Client: The target is the DUF7674 domain-containing protein from Candidatus Methanoperedens nitroreducens: MIYCEIVNILLGRFPHYLASSEIEHCDFDLPHVVYANFGRYFNRIVSEANNPISNPEIVEICKFLDEMAVSEDKNVVDLLGAGFFEAVISDKKPTVEKSLKTLNALLHEDAKRVLKQVAE

The starting minibinder is: SELREKALKIIEEGDLEDIKKLLRDFMKEYISPESKKKSPEVFKIFRLILRAYMNKKDEVFEAAQ

Here is the predicted structure of the unmutated complex.
Amino acid sequence: MIYCEIVNILLGRFPHYLASSEIEHCDFDLPHVVYANFGRYFNRIVSEANNPISNPEIVEICKFLDEMAVSEDKNVVDLLGAGFFEAVISDKKPTVEKSLKTLNALLHEDAKRVLKQVAE
Amino acid sequence: SELREKALKIIEEGDLEDIKKLLRDFMKEYISPESKKKSPEVFKIFRLILRAYMNKKDEVFEAAQ
């Protein structure tokens, strides 16, 4: 996946995010804002889930994050950290704790490494 | 840093549109794929700007309800 396509790829893959309140009034020409809103969307659906690691959409989001983390395009990896993960960790504390548990359980090592760098 | 302090001043004094302009201008100059000014310090400043924008946006939309 490459940086110039990454917004369209995201929105095509996650239609529930495209229909969500988090994306309302979002400028689609600002990838880091689109991905920051996606981080807040992730936090909300995790907070609402009884068992996040069994939730099919949460699992598919984590697979997508793993795909971003191994991209040969460094701008995609930077977007994962400075956009998505930044928005996840800068949210309200109880929500962040549950999302971090979920991410640590589902992400592979490359994506976890990016998360650790952002969280430090 | 001077760059960090300029960003913080706009974040503290600006409205949502001021912070959005800062975010867009900072992305173009420092974050875009074409930028030769990327650095760990620049990304730390960018994350502060993005966090401020997200928080200000939430505040504005909550007040409108």

Consultant: All structures here are generated by a model, and the effects on binding are predicted from them rather than measured.

Client: In the binder's third helix, Leu50 packs against the target's Ala36. What does leucine 50 to glutamine do?

Consultant: The design ranks far worse, and the model cannot place it on the target with confidence. Glutamine's amide probably needs hydrogen-bond partners that a nonpolar spot does not supply.

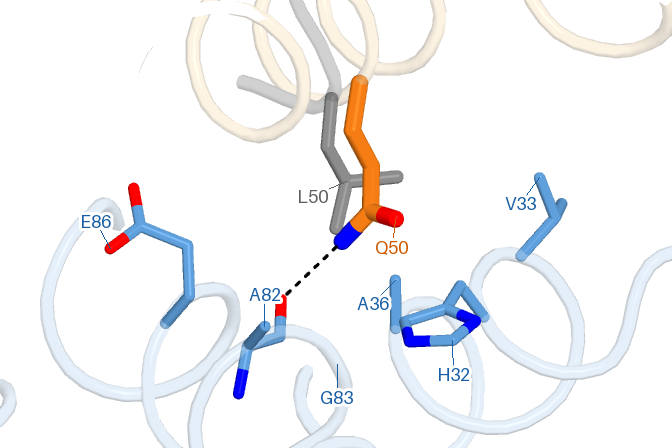
Leucine 50 to glutamine near the target's His32, Ala36 and Glu86, with the old side chain gray, the new one orange and target residues blue. Here and below, any dashes link polar atoms that lie close in one sampled model; a bond that most other predictions lack is treated as absent in the text.

Client: Further along that helix, Tyr53 rests on the target's Val33. How about tyrosine 53 to arginine?

Consultant: That brings a large predicted loss. Arg53 still touches Val33 and forms salt bridges with the target's Glu24 and Asp27, but the binder's Lys20 loses its bridge to Asp27. Exposed charge pairs may be poor compensation for an aromatic ring covering valine.

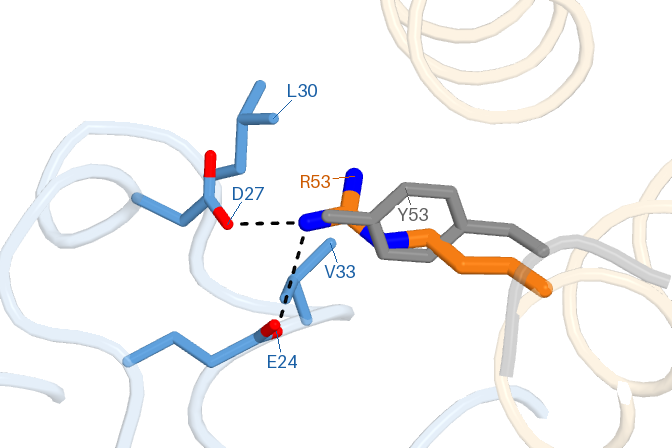
Tyrosine 53 to arginine, with the target's Glu24, Asp27, Leu30 and Val33.

Client: Phe46, also in the third helix, lies against the target's His32 and Ala82. And phenylalanine 46 to isoleucine?

Consultant: The modelled interface deteriorates. Ile46 only grazes His32, and the binder's Ile31 takes over from Pro33 against the target's Tyr3 and Asn75. The smaller side chain seems unable to fill the ring's space.

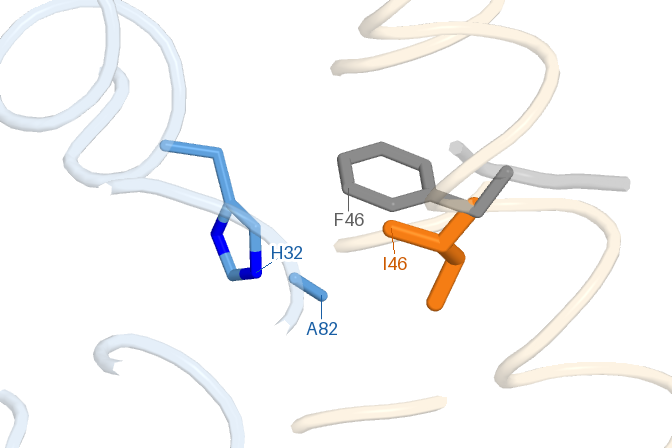
Phenylalanine 46 to isoleucine, with the target's His32 and Ala82.

Client: Lys57, later in that helix, hydrogen-bonds to the target's Asn37. What follows from lysine 57 to leucine?

Consultant: Predicted affinity is higher, and this design becomes the baseline. Leu57 packs on the target's His25, while the binder's Leu50 reaches the target's Glu86 and its Asn55 hydrogen-bonds to the target's Arg40. Nonpolar contact with a ring may be worth more than a flexible lysine's hydrogen bond.

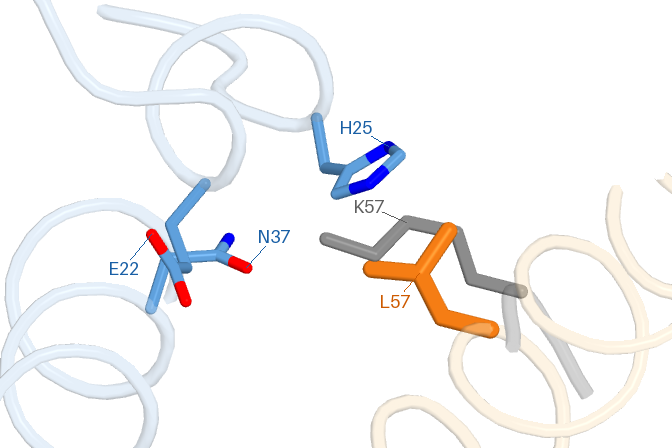
Lysine 57 to leucine, with the target's Glu22, His25 and Asn37.

Client: With Leu57 in place, Phe46 still meets the target's His32 and Ala82. What about phenylalanine 46 to leucine?

Consultant: It ranks worse than the baseline. Leu46 keeps both partners, though the binder's Pro33 leaves the target's Asn75 and the Asn55 bond to Arg40 disappears. Since isoleucine also falls short, I infer that a broad, flat ring fits here better than a branched chain.

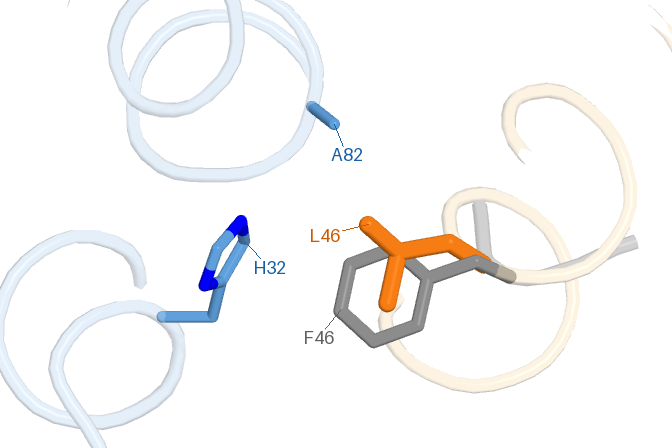
Phenylalanine 46 to leucine, with the target's His32 and Ala82.

Client: Ile31, in the binder's second helix, only brushes the target's His32. How does isoleucine 31 to serine fare?

Consultant: The modelled interface deteriorates sharply. Ser31's backbone hydrogen-bonds to the target's Asn75, but the binder's Pro33 comes away from both Asn75 and Tyr3. Isoleucine may support the shape of the neighbouring loop, which would explain a large effect from so little direct contact.

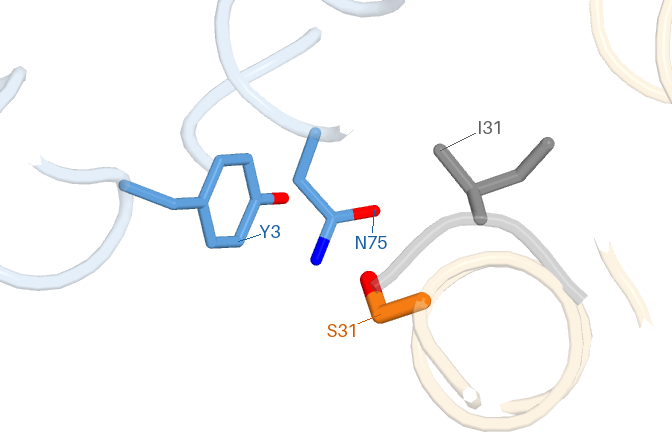
Isoleucine 31 to serine, with the old binder laid onto the new pose beside the target's Tyr3 and Asn75.

Client: Asn55, in the third helix, has that hydrogen bond to the target's Arg40. What happens with asparagine 55 to aspartate?

Consultant: Predicted affinity is much lower, even though Asp55 forms a salt bridge with Arg40. The contacts do not explain this. One possibility is charge crowding, as the binder's Asp58 already pairs with that arginine.

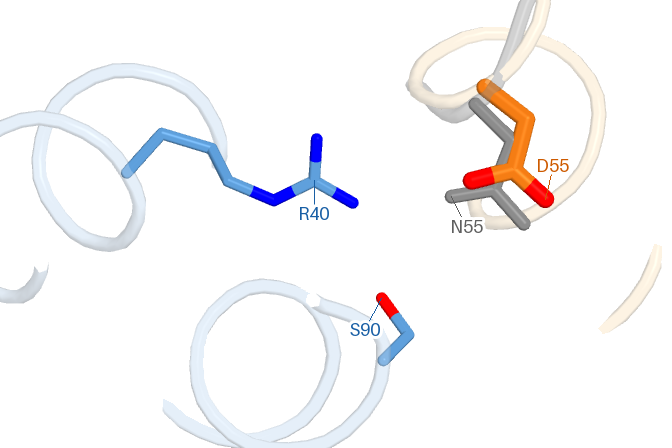
Asparagine 55 to aspartate, with the target's Arg40 and Ser90.

Client: The baseline's Leu57 sits against the target's His25. What of leucine 57 to phenylalanine?

Consultant: The result is a predicted loss. Phe57 also packs on His25, but the binder's Leu50 and Asn55 lose their contacts with the target's Glu86 and Arg40, respectively. The bulkier ring may nudge the helix out of its better seating.

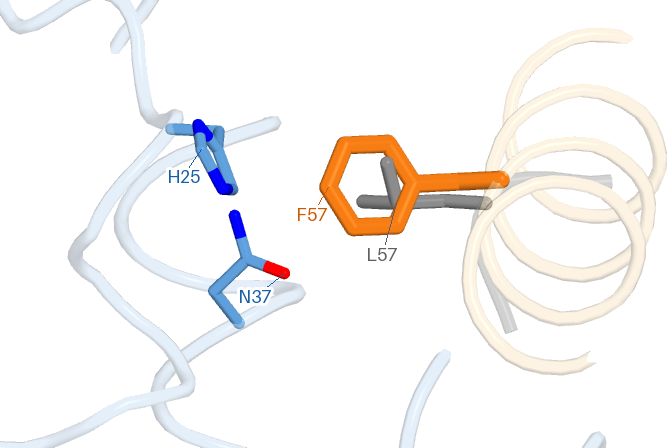
Leucine 57 to phenylalanine, with the target's His25 and Asn37.

Client: Pro33, in the loop between the binder's second and third helices, packs on the target's Tyr3 and Asn75. How does proline 33 to leucine compare?

Consultant: It ranks far below the baseline. Leu33 finds no lasting partner, and contacts shift elsewhere: the binder's Tyr30 bonds to the target's Asp78, while its Met54 leaves the target's Asn37. Proline restricts the backbone, so it probably holds this loop in a useful shape.

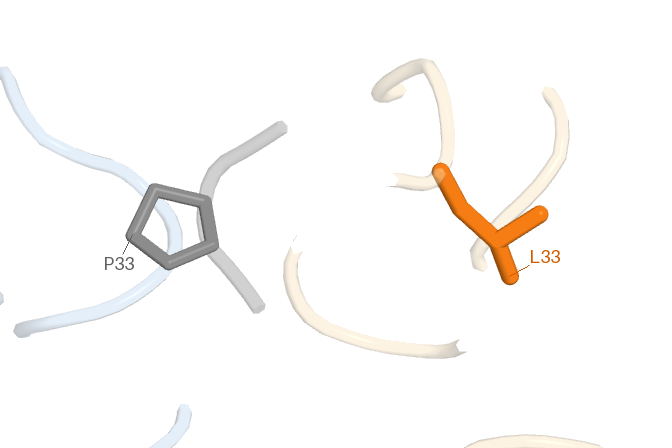
Proline 33 to leucine, with the old binder laid onto the new pose and no target residue near enough to draw.

Client: Back at Asn55, the hydrogen-bond partner of the target's Arg40, what comes of asparagine 55 to phenylalanine?

Consultant: A large predicted loss. Phe55 makes no consistent contact with the target, and a new bond from the binder's Tyr53 to the backbone of the target's His25 does not compensate. A big hydrophobic ring is probably ill suited to this polar spot.

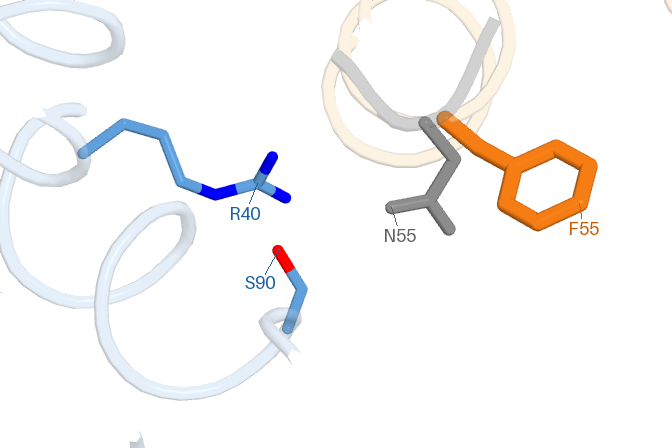
Asparagine 55 to phenylalanine, with the target's Arg40 and Ser90.

Client: In the baseline, Leu50 packs on the target's Ala36, Gly83 and Glu86. What about leucine 50 to alanine?

Consultant: Predicted affinity is far lower, and no reliable bound arrangement emerges. Alanine is nonpolar but probably leaves a gap over the target's small residues. Taken with glutamine, this suggests the position needs both bulk and hydrophobicity.

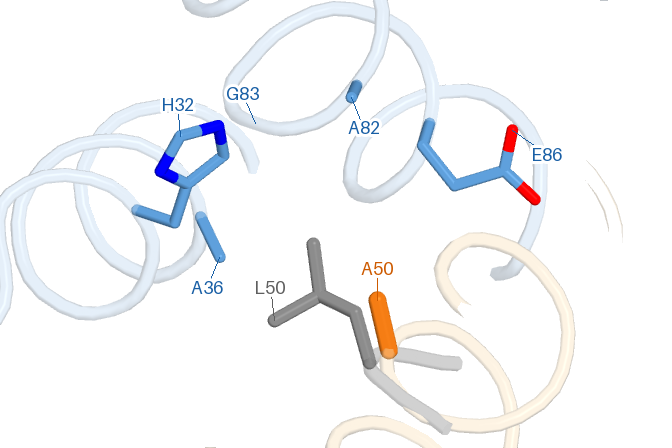
Leucine 50 to alanine, with the target's His32, Ala36, Ala82, Gly83 and Glu86.

Client: And proline 33 to isoleucine, where the loop's proline meets the target's Tyr3 and Asn75?

Consultant: The modelled interface deteriorates greatly. Like leucine, Ile33 has no stable hold on the target, and the binder's Tyr30 again bonds to the target's Asp78. Hydrophobicity alone does not seem to replace proline's ring.

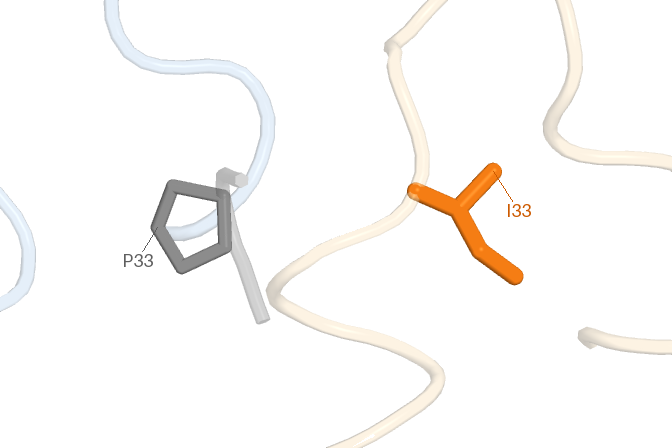
Proline 33 to isoleucine, with the old binder laid onto the new pose and no target residue within drawing range.

Client: The baseline's Asn55 still bonds to the target's Arg40. How does asparagine 55 to glutamine turn out?

Consultant: The ranking is essentially unchanged, so asparagine stays. Gln55 gives up that bond and only skims the target's Ser90. The bond itself therefore looks dispensable: the position seems to accept a neutral amide, but not a negative charge or an aromatic ring.

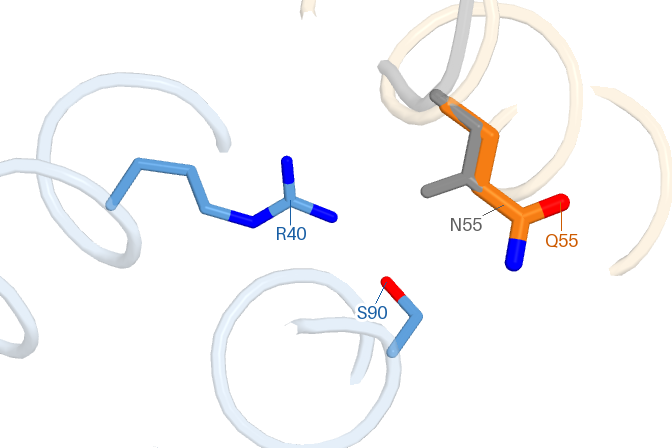
Asparagine 55 to glutamine, with the target's Arg40 and Ser90.

Client: Phe43, early in the third helix, packs on the target's Asp78 and Ala82. What does phenylalanine 43 to isoleucine give?

Consultant: A predicted gain, so Ile43 joins Leu57 in the baseline. Isoleucine touches those residues only lightly, but the binder's Lys38 now forms a salt bridge with Asp78. Removing the ring may open the carboxylate to a more suitable partner.

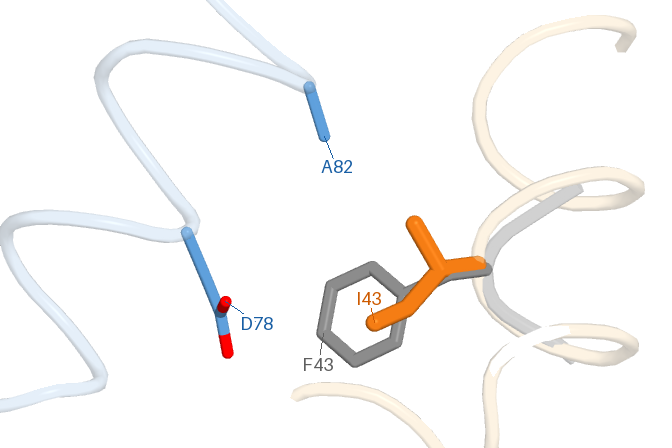
Phenylalanine 43 to isoleucine, with the target's Asp78 and Ala82.

Client: In the second helix, Met27 lies on the target's Leu30 and His32. And methionine 27 to tyrosine?

Consultant: The modelled interface improves, and the edit is carried forward. Tyr27 keeps both contacts and adds a hydrogen bond to the target's Tyr3. The binder's Leu50 now reaches His32, although its Phe46 and Leu57 leave the target's Ala82 and His25, respectively. Tyrosine probably suits the site by combining a ring for packing with a polar tip.

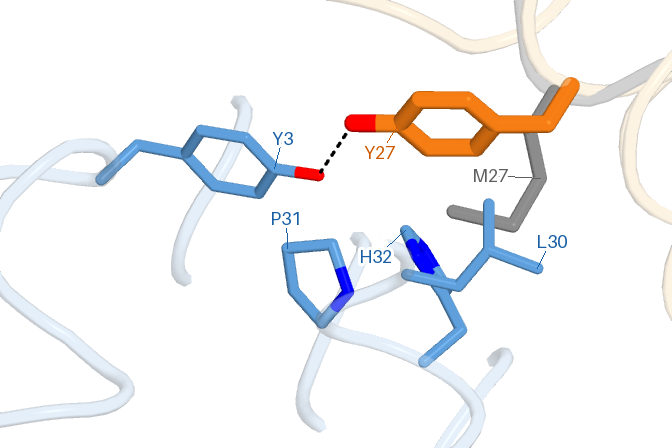
Methionine 27 to tyrosine, with the target's Tyr3, Leu30, Pro31 and His32.

Client: A turn earlier in that helix, Leu23 packs on the target's Leu30. What happens with leucine 23 to lysine?

Consultant: The design ranks far worse, and the model settles on no trustworthy pose. The target's Asp27 and Asp29 are nearby, but lysine probably disrupts the hydrophobic contact, and perhaps the binder's own packing.

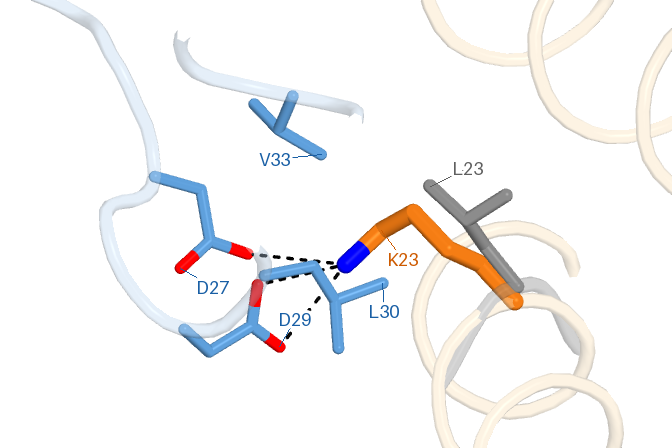
Leucine 23 to lysine, with the target's Asp27, Asp29, Leu30 and Val33.

Client: Which design is best overall?

Consultant: The one combining lysine 57 to leucine, phenylalanine 43 to isoleucine and methionine 27 to tyrosine. It ranks far better than the start, and its interface is predicted with confidence. Its sequence is: SELREKALKIIEEGDLEDIKKLLRDFYKEYISPESKKKSPEVIKIFRLILRAYMNKLDEVFEAAQ

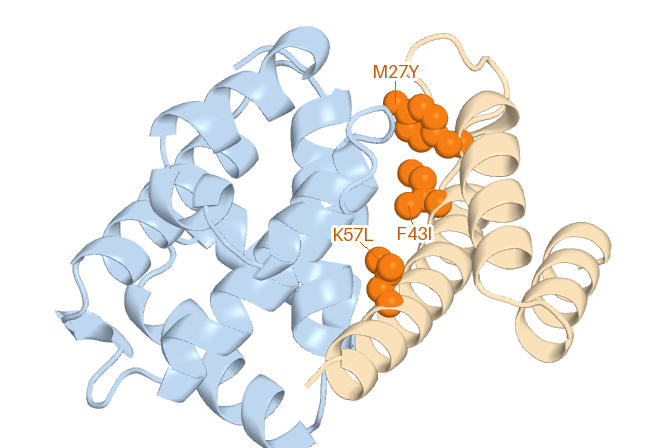
The whole final complex, with the target pale blue, the binder pale orange and side chains that differ from the start as orange spheres.

Client: What does this target want from a binder?

Consultant: The predictions favor hydrophobic cover over the target's Leu30, His32, Val33 and Ala36. On the binder, that means leucines at 23 and 50, aromatic rings at 46 and 53, and a tyrosine at 27 that also bonds to the target's Tyr3. They favor keeping Ile31 and Pro33, apparently for loop shape, with a neutral amide at 55 and medium-sized aliphatic residues at 43 and 57, although neither of those two packs closely on the target in the final model.

Around this core, the binder's Arg24 pairs with the target's Asp27, Lys38 with Asp78, Arg47 and Arg51 with Glu86, Asp58 with Arg40, and Glu62 with Lys92, though none of these binder residues is tested by an edit of its own. The predictions argue against making the core smaller or more polar, replacing the loop's proline, placing phenylalanine at 43, 55 or 57, and assuming that any new salt bridge will help.